# Side-chain replacements in a minibinder against YhcG

The target is the YhcG PDDEXK nuclease domain-containing protein.

Target sequence: MSESHLESQLLKRLEAFLLELGHGFCFEARQKRILIGDEHFFVDLVFYHRILKCHVLVEMKLDGFSHENIGQLNTYVSWYRENMMTEGDNPPVGILLCTHKNQALVEYALAGMDNNLFVSRYLLKLPGKDEMQAFIEEQIRSGV

Starting binder: MPKWKDPELLERFAERLGRLLVIFLAEVFRENGIEDPDLVIKAGKNPSDDSPQIYVYPTSKKDQ

A model of the two together, with the target as the first chain:
Amino acid sequence: MSESHLESQLLKRLEAFLLELGHGFCFEARQKRILIGDEHFFVDLVFYHRILKCHVLVEMKLDGFSHENIGQLNTYVSWYRENMMTEGDNPPVGILLCTHKNQALVEYALAGMDNNLFVSRYLLKLPGKDEMQAFIEEQIRSGV
Amino acid sequence: MPKWKDPELLERFAERLGRLLVIFLAEVFRENGIEDPDLVIKAGKNPSDDSPQIYVYPTSKKDQ
Repeated sequence: MSESHLESQLLKRLEAFLLELGHGFCFEARQKRILIGDEHFFVDLVFYHRILKCHVLVEMKLDGFSHENIGQLNTYVSWYRENMMTEGDNPPVGILLCTHKNQALVEYALAGMDNNLFVSRYLLKLPGKDEMQAFIEEQIRSGV
Repeated sequence: MPKWKDPELLERFAERLGRLLVIFLAEVFRENGIEDPDLVIKAGKNPSDDSPQIYVYPTSKKDQ
């Protein structure tokens, strides 16, 4: 099975996961084709978030994370801001999920970004069954 | 260019979404035999247009 098949399967899982457990995600598109100049680009997943009032663009990269991936996501977000926002919308949100272990490259690529929001770390250790259920129930009940 | 109308809402969203994505990636990593890496969530703004960006990626514990 190729990495492109694995990515497709994981993207379908992620889509279902966000729709079931996310608050306010409304599905819009998979593999959304956009034309910028004479080049075609494909956005992995697009949602409209009814609470945040914005598009949410998701990219998943399983191999070879690079500075180009951040630039591509920024390009997609800018295109949506310029072309897809309607009255009352907030600017779009970009999300990059990276499963590759080239952590140093990711850190350098992110070093120039404005981090006004937050940065946190989690250990990759699954919570106990009760903790996970409590977290999931809180997400279902929260408005955001 | 429009700004976000409620930055506190965006921060709450980013925190909650980040926790969801950690759960998702933890399951994916375990299924693929990757044990106990830290996950890092960075949230920031694109310097050119203030668009929020959220990145989730593993980090190596051995680099400490």

All structures and outcomes here are predicted by computation; none is measured.

## A14S and P37I

Q: Binder helix residue A14 touches target F118, and loop residue P37 makes a backbone hydrogen bond with target L124. What do serine and isoleucine do here?

A: Predicted affinity increases greatly, and this mutant becomes the parent sequence. S14 still touches F118, while I37 reaches target K101 and L126. That added packing may help, though neither replacement is tested alone.

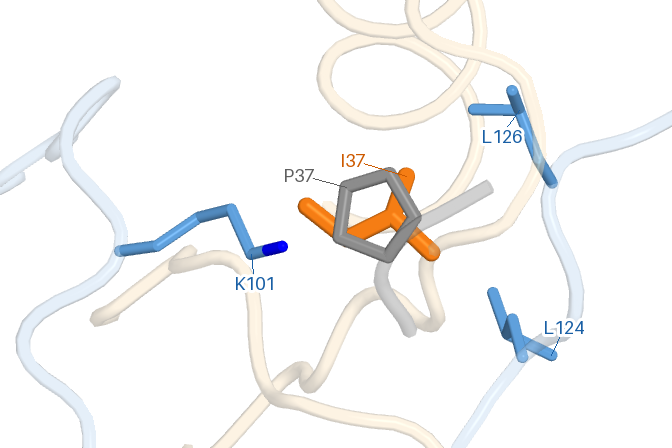
P37I with target K101, L124 and L126; the old side chain is gray, the new one orange and target residues blue. Only one of the repeated predictions is pictured each time, with dashes for its possible hydrogen bonds; the description keeps to bonds found in a majority of the models.

## F29T

Q: F29, in the binder helix, rests against target T99. How does threonine compare?

A: The calculation strongly disfavors it. T29 holds no lasting contact, probably because it is too short to span the gap.

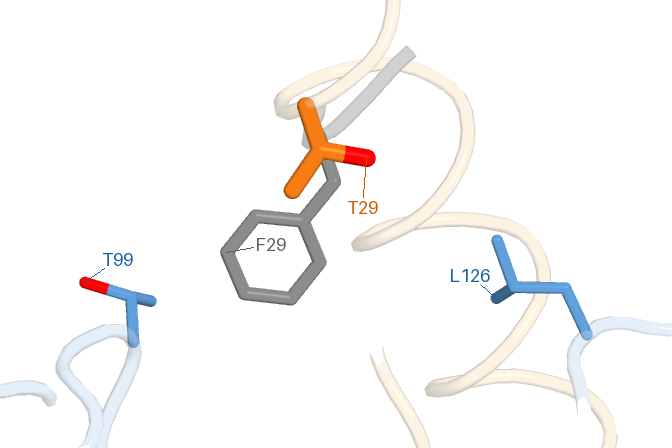
F29T with target T99 and L126.

## K5Y and D38K

Q: Binder loop residue K5 hydrogen-bonds to target G88 and N90, while first-strand D38 only grazes target L123 to K125. What follows from replacing both?

A: The predicted effect is strongly negative. The mutant cannot be placed reliably on the target, so contacts cannot explain the result.

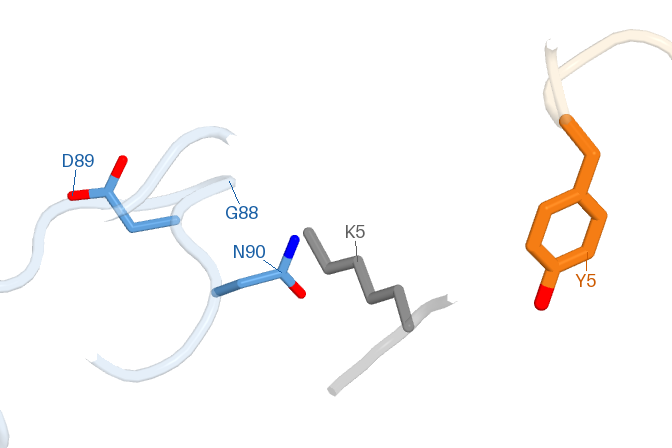
K5Y, laid onto the earlier design's pose, with target G88, D89 and N90.

## V28N

Q: Binder helix residue V28 meets target L10. What happens with asparagine?

A: Predicted affinity decreases sharply, and no dependable binding arrangement emerges. A polar amide may be a poor partner for leucine.

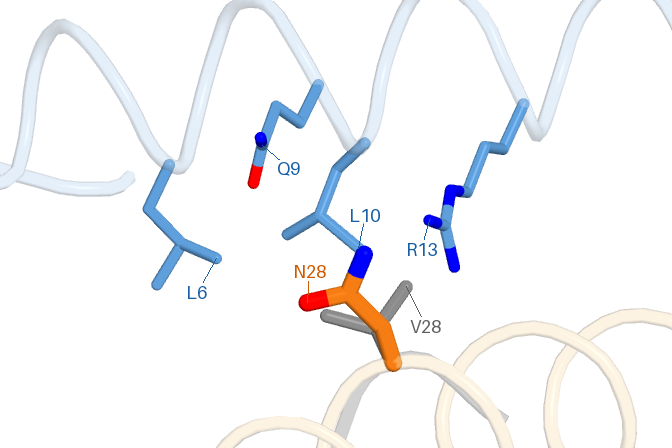
V28N with target L6, Q9, L10 and R13.

## L20V and K42L

Q: Binder helix residue L20 contacts target F17, L21 and F135. First-strand K42 touches target L110, L117 and R121 and forms a salt bridge with D114. How do valine and leucine fare?

A: The pair is expected to hurt considerably. V20 loses F135, and L42 touches target L110, F118 and R121 without the salt bridge. Shorter reach, lost charge or both could be responsible.

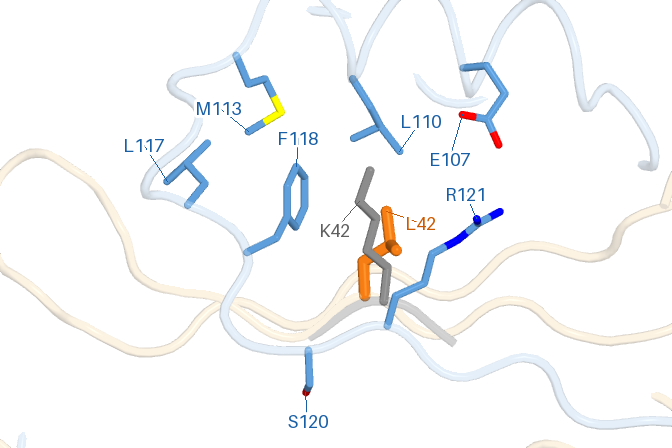
K42L with target L110, L117, F118 and R121.

## A26E and Q53N

Q: Binder helix residue A26 sits against target P127 and M132, and second-strand Q53 hydrogen-bonds to target N74. What do these replacements bring?

A: They bring a large decrease in predicted affinity. E26 shifts to target L126, while N53 keeps its bond and adds one to the target G94 backbone. A charge among nonpolar neighbors is a plausible cause, but is not isolated.

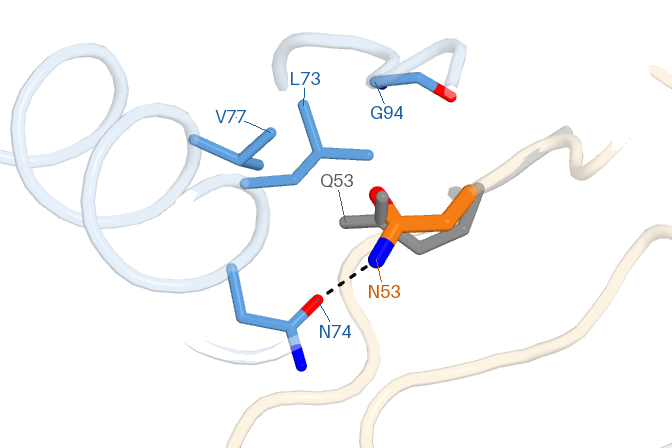
Q53N with target L73, N74, V77 and G94.

## W4N

Q: Binder loop residue W4 nestles among target L52, C54, N90, P91 and V93, hydrogen-bonding to the P91 backbone. What does asparagine do?

A: It is heavily disfavored by the calculation. N4 merely brushes N90 and P91, suggesting that this patch needs the broad indole ring.

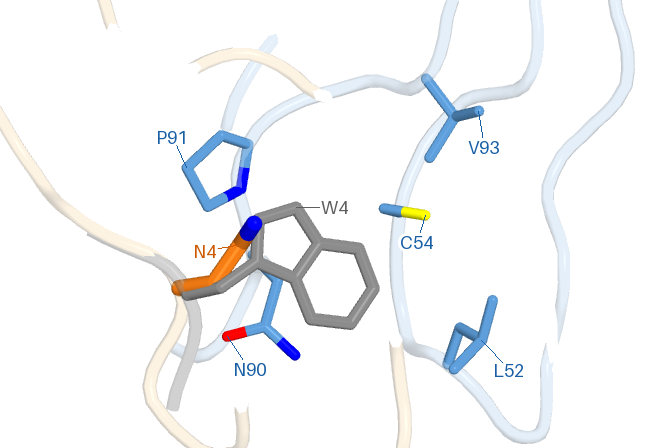
W4N with target L52, C54, N90, P91 and V93.

## P52A

Q: P52, in the binder's second strand, touches target V93 and pairs with the G94 backbone. How does alanine compare?

A: Predicted affinity increases, and the replacement joins the parent sequence. A52 keeps those contacts, touches target F118 and gains a backbone hydrogen bond with target P92. Unlike proline, alanine has a backbone NH, which probably extends the strand pairing.

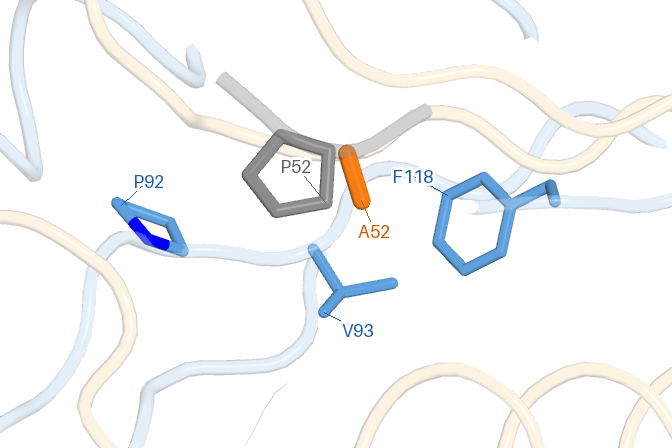
P52A with target P92, V93 and F118.

## S14L and G44K

Q: Binder helix residue S14 contacts target F118, while first-strand G44 skims target M113 to N115 and F118. What comes of enlarging both?

A: The predicted effect is positive, and both are carried forward. L14 stays on F118; K44 lies against target M113 and N116 and hydrogen-bonds to the M113 backbone. Either a more hydrophobic partner for F118 or lysine's reach could explain the gain.

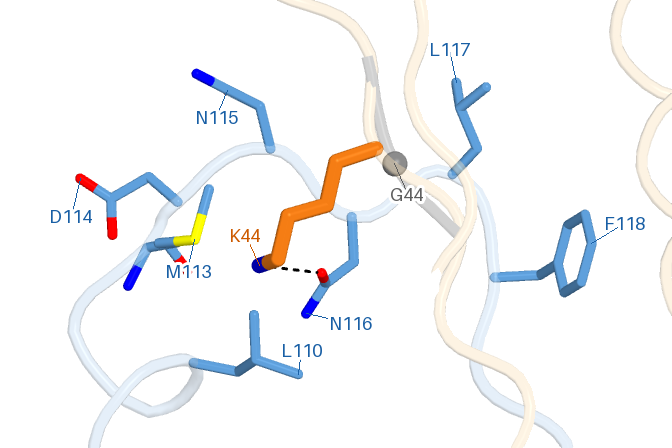
G44K with target M113, D114, N115 and N116.

## D49N

Q: Binder loop residue D49 forms a salt bridge with target R81. What happens without its charge?

A: Predicted affinity is about the same, and the parent sequence stays. N49 hydrogen-bonds to target S78 and, through its backbone, to R81, perhaps offsetting the lost bridge.

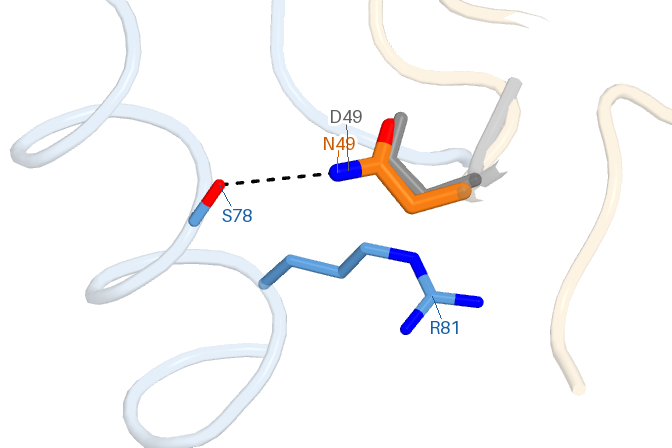
D49N with target S78 and R81.

## F24A and D50N

Q: Binder helix residue F24 lies among target R13, L14, F17 and L97; second-strand D50 hardly meets target P91. How does this mutant fare?

A: The calculation strongly disfavors it. A24 retains only L14 and F17, while N50 remains peripheral. Losing the ring is the likelier cause, though the replacements are not separated.

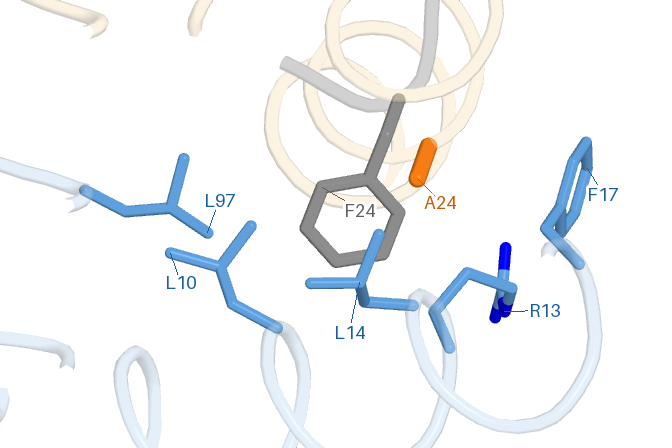
F24A with target R13, L14, F17 and L97.

## E35I and I37T

Q: In a binder loop, E35 pairs with the backbone of target L126, while I37 pairs with target L124 and touches K101 and L126. What if both change?

A: The predicted effect is neutral, and neither is kept. I35 trades its backbone bond for packing against L126, and T37 retains K101 and L124. One residue may take over the L126 contact from the other.

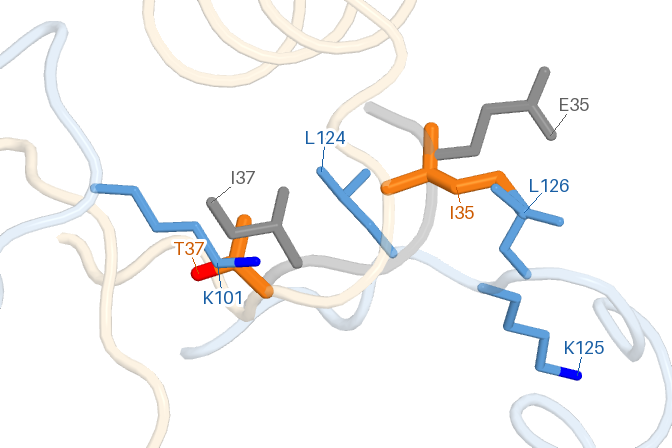
I37T and E35I with target K101, L124 and L126.

## V22A and Y55F

Q: Binder helix residue V22 touches target Y122, and second-strand Y55 meets target I70, L96 and L110. What does trimming both do?

A: Predicted affinity hardly moves, so the parent sequence stands. A22 loses its contact, while F55 adds target F65 and M113. The changes may each be minor or may cancel.

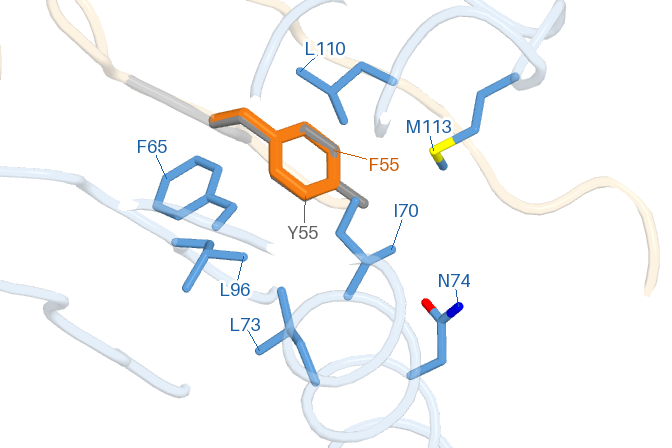
Y55F with target F65, I70, L96, L110 and M113.

## F13S and D38I

Q: Binder helix residue F13 contacts target F25, H49, L52 and V93, and first-strand D38 now touches target L123. How do serine and isoleucine compare?

A: They are expected to hurt greatly. Neither keeps a stable target contact. Vacating the largely hydrophobic site around F13 seems costly, but D38I may contribute.

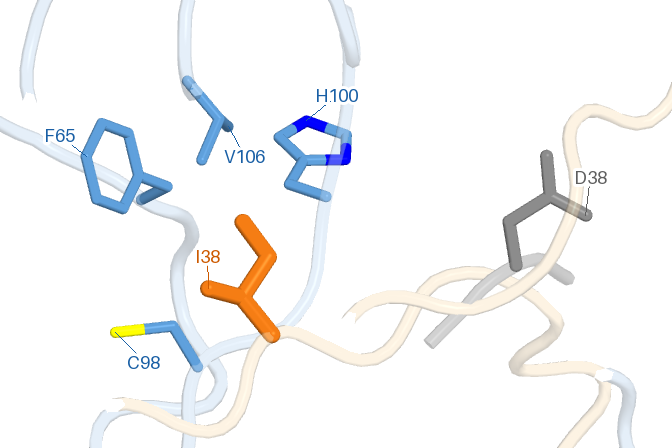
D38I, with the old binder laid onto the new pose, and target F65, C98, H100 and V106.

## P2V and I23Y

Q: Binder loop residue P2 touches target M85, and helix residue I23 meets target F17, F135 and I136. What do valine and tyrosine change?

A: The calculation has no clear preference, and neither is adopted. V2 keeps M85 and hydrogen-bonds through its backbone to target R81. Y23 contacts target P127, M132 and F135, apparently exchanging comparable nonpolar surfaces.

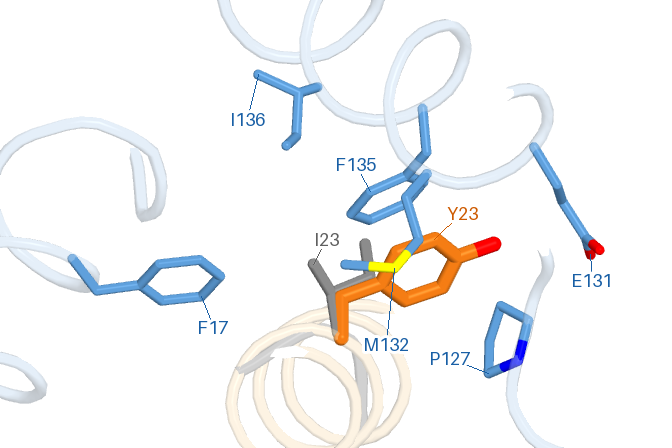
I23Y with target F17, P127, M132, F135 and I136.

## I23M

Q: What if binder I23, against target F17, F135 and I136, becomes methionine instead?

A: Predicted affinity is essentially unchanged, and isoleucine stays. M23 finds the same partners as tyrosine, suggesting that this site accepts varied bulky hydrophobic groups.

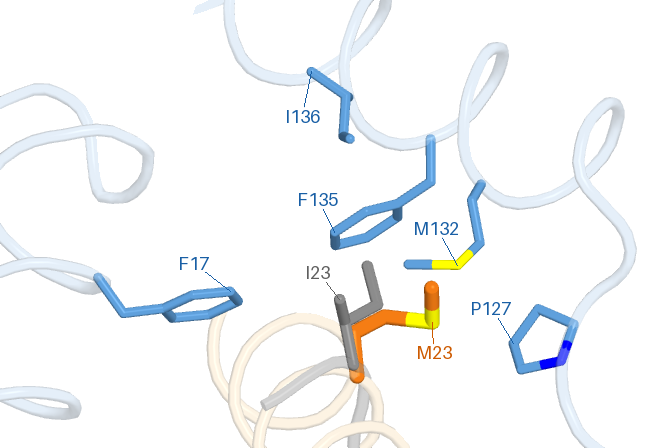
I23M with target F17, P127, M132, F135 and I136.

## K62W

Q: Binder loop residue K62 has no regular target partner. What does tryptophan do there?

A: The predicted effect is negligible, and the parent sequence is retained. W62 also finds no partner, probably because it lies outside the interface.

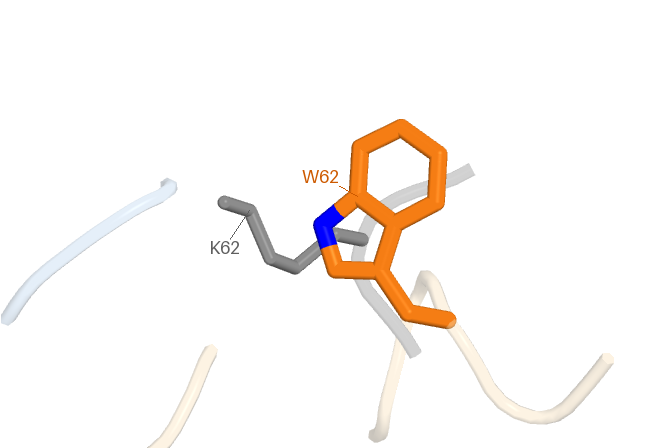
K62W, with the old binder laid onto the new pose and no target residue near enough to draw.

## The resulting design

The best design carries A14L (by way of serine), P37I, G44K and P52A. Its predicted affinity is far above that of the start, and its interface is modelled with confidence.

Final binder: MPKWKDPELLERFLERLGRLLVIFLAEVFRENGIEDIDLVIKAKKNPSDDSAQIYVYPTSKKDQ

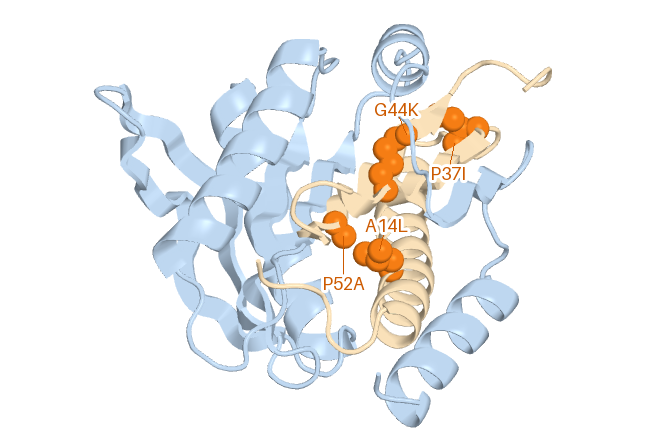
The final complex, with the target pale blue, the binder pale orange and side chains that differ from the start as orange spheres.

## What this target wants

The predictions favor a hydrophobic helix face alongside strands that pair with the target backbone. Single replacements support aromatic rings at binder positions 4 and 29 and a nonpolar side chain at 28. Paired replacements suggest, less directly, keeping F13, L20, F24, a small residue at 26 and lysine at 42.

The calculation also favors alanine over proline at binder position 52. Leucine at 14, isoleucine at 37 and lysine at 44 each belong to a favored pair. Positions 23, 49 and 62 tolerate the replacements tried. Above all, the predictions argue against putting small or polar side chains in place of the hydrophobic anchors.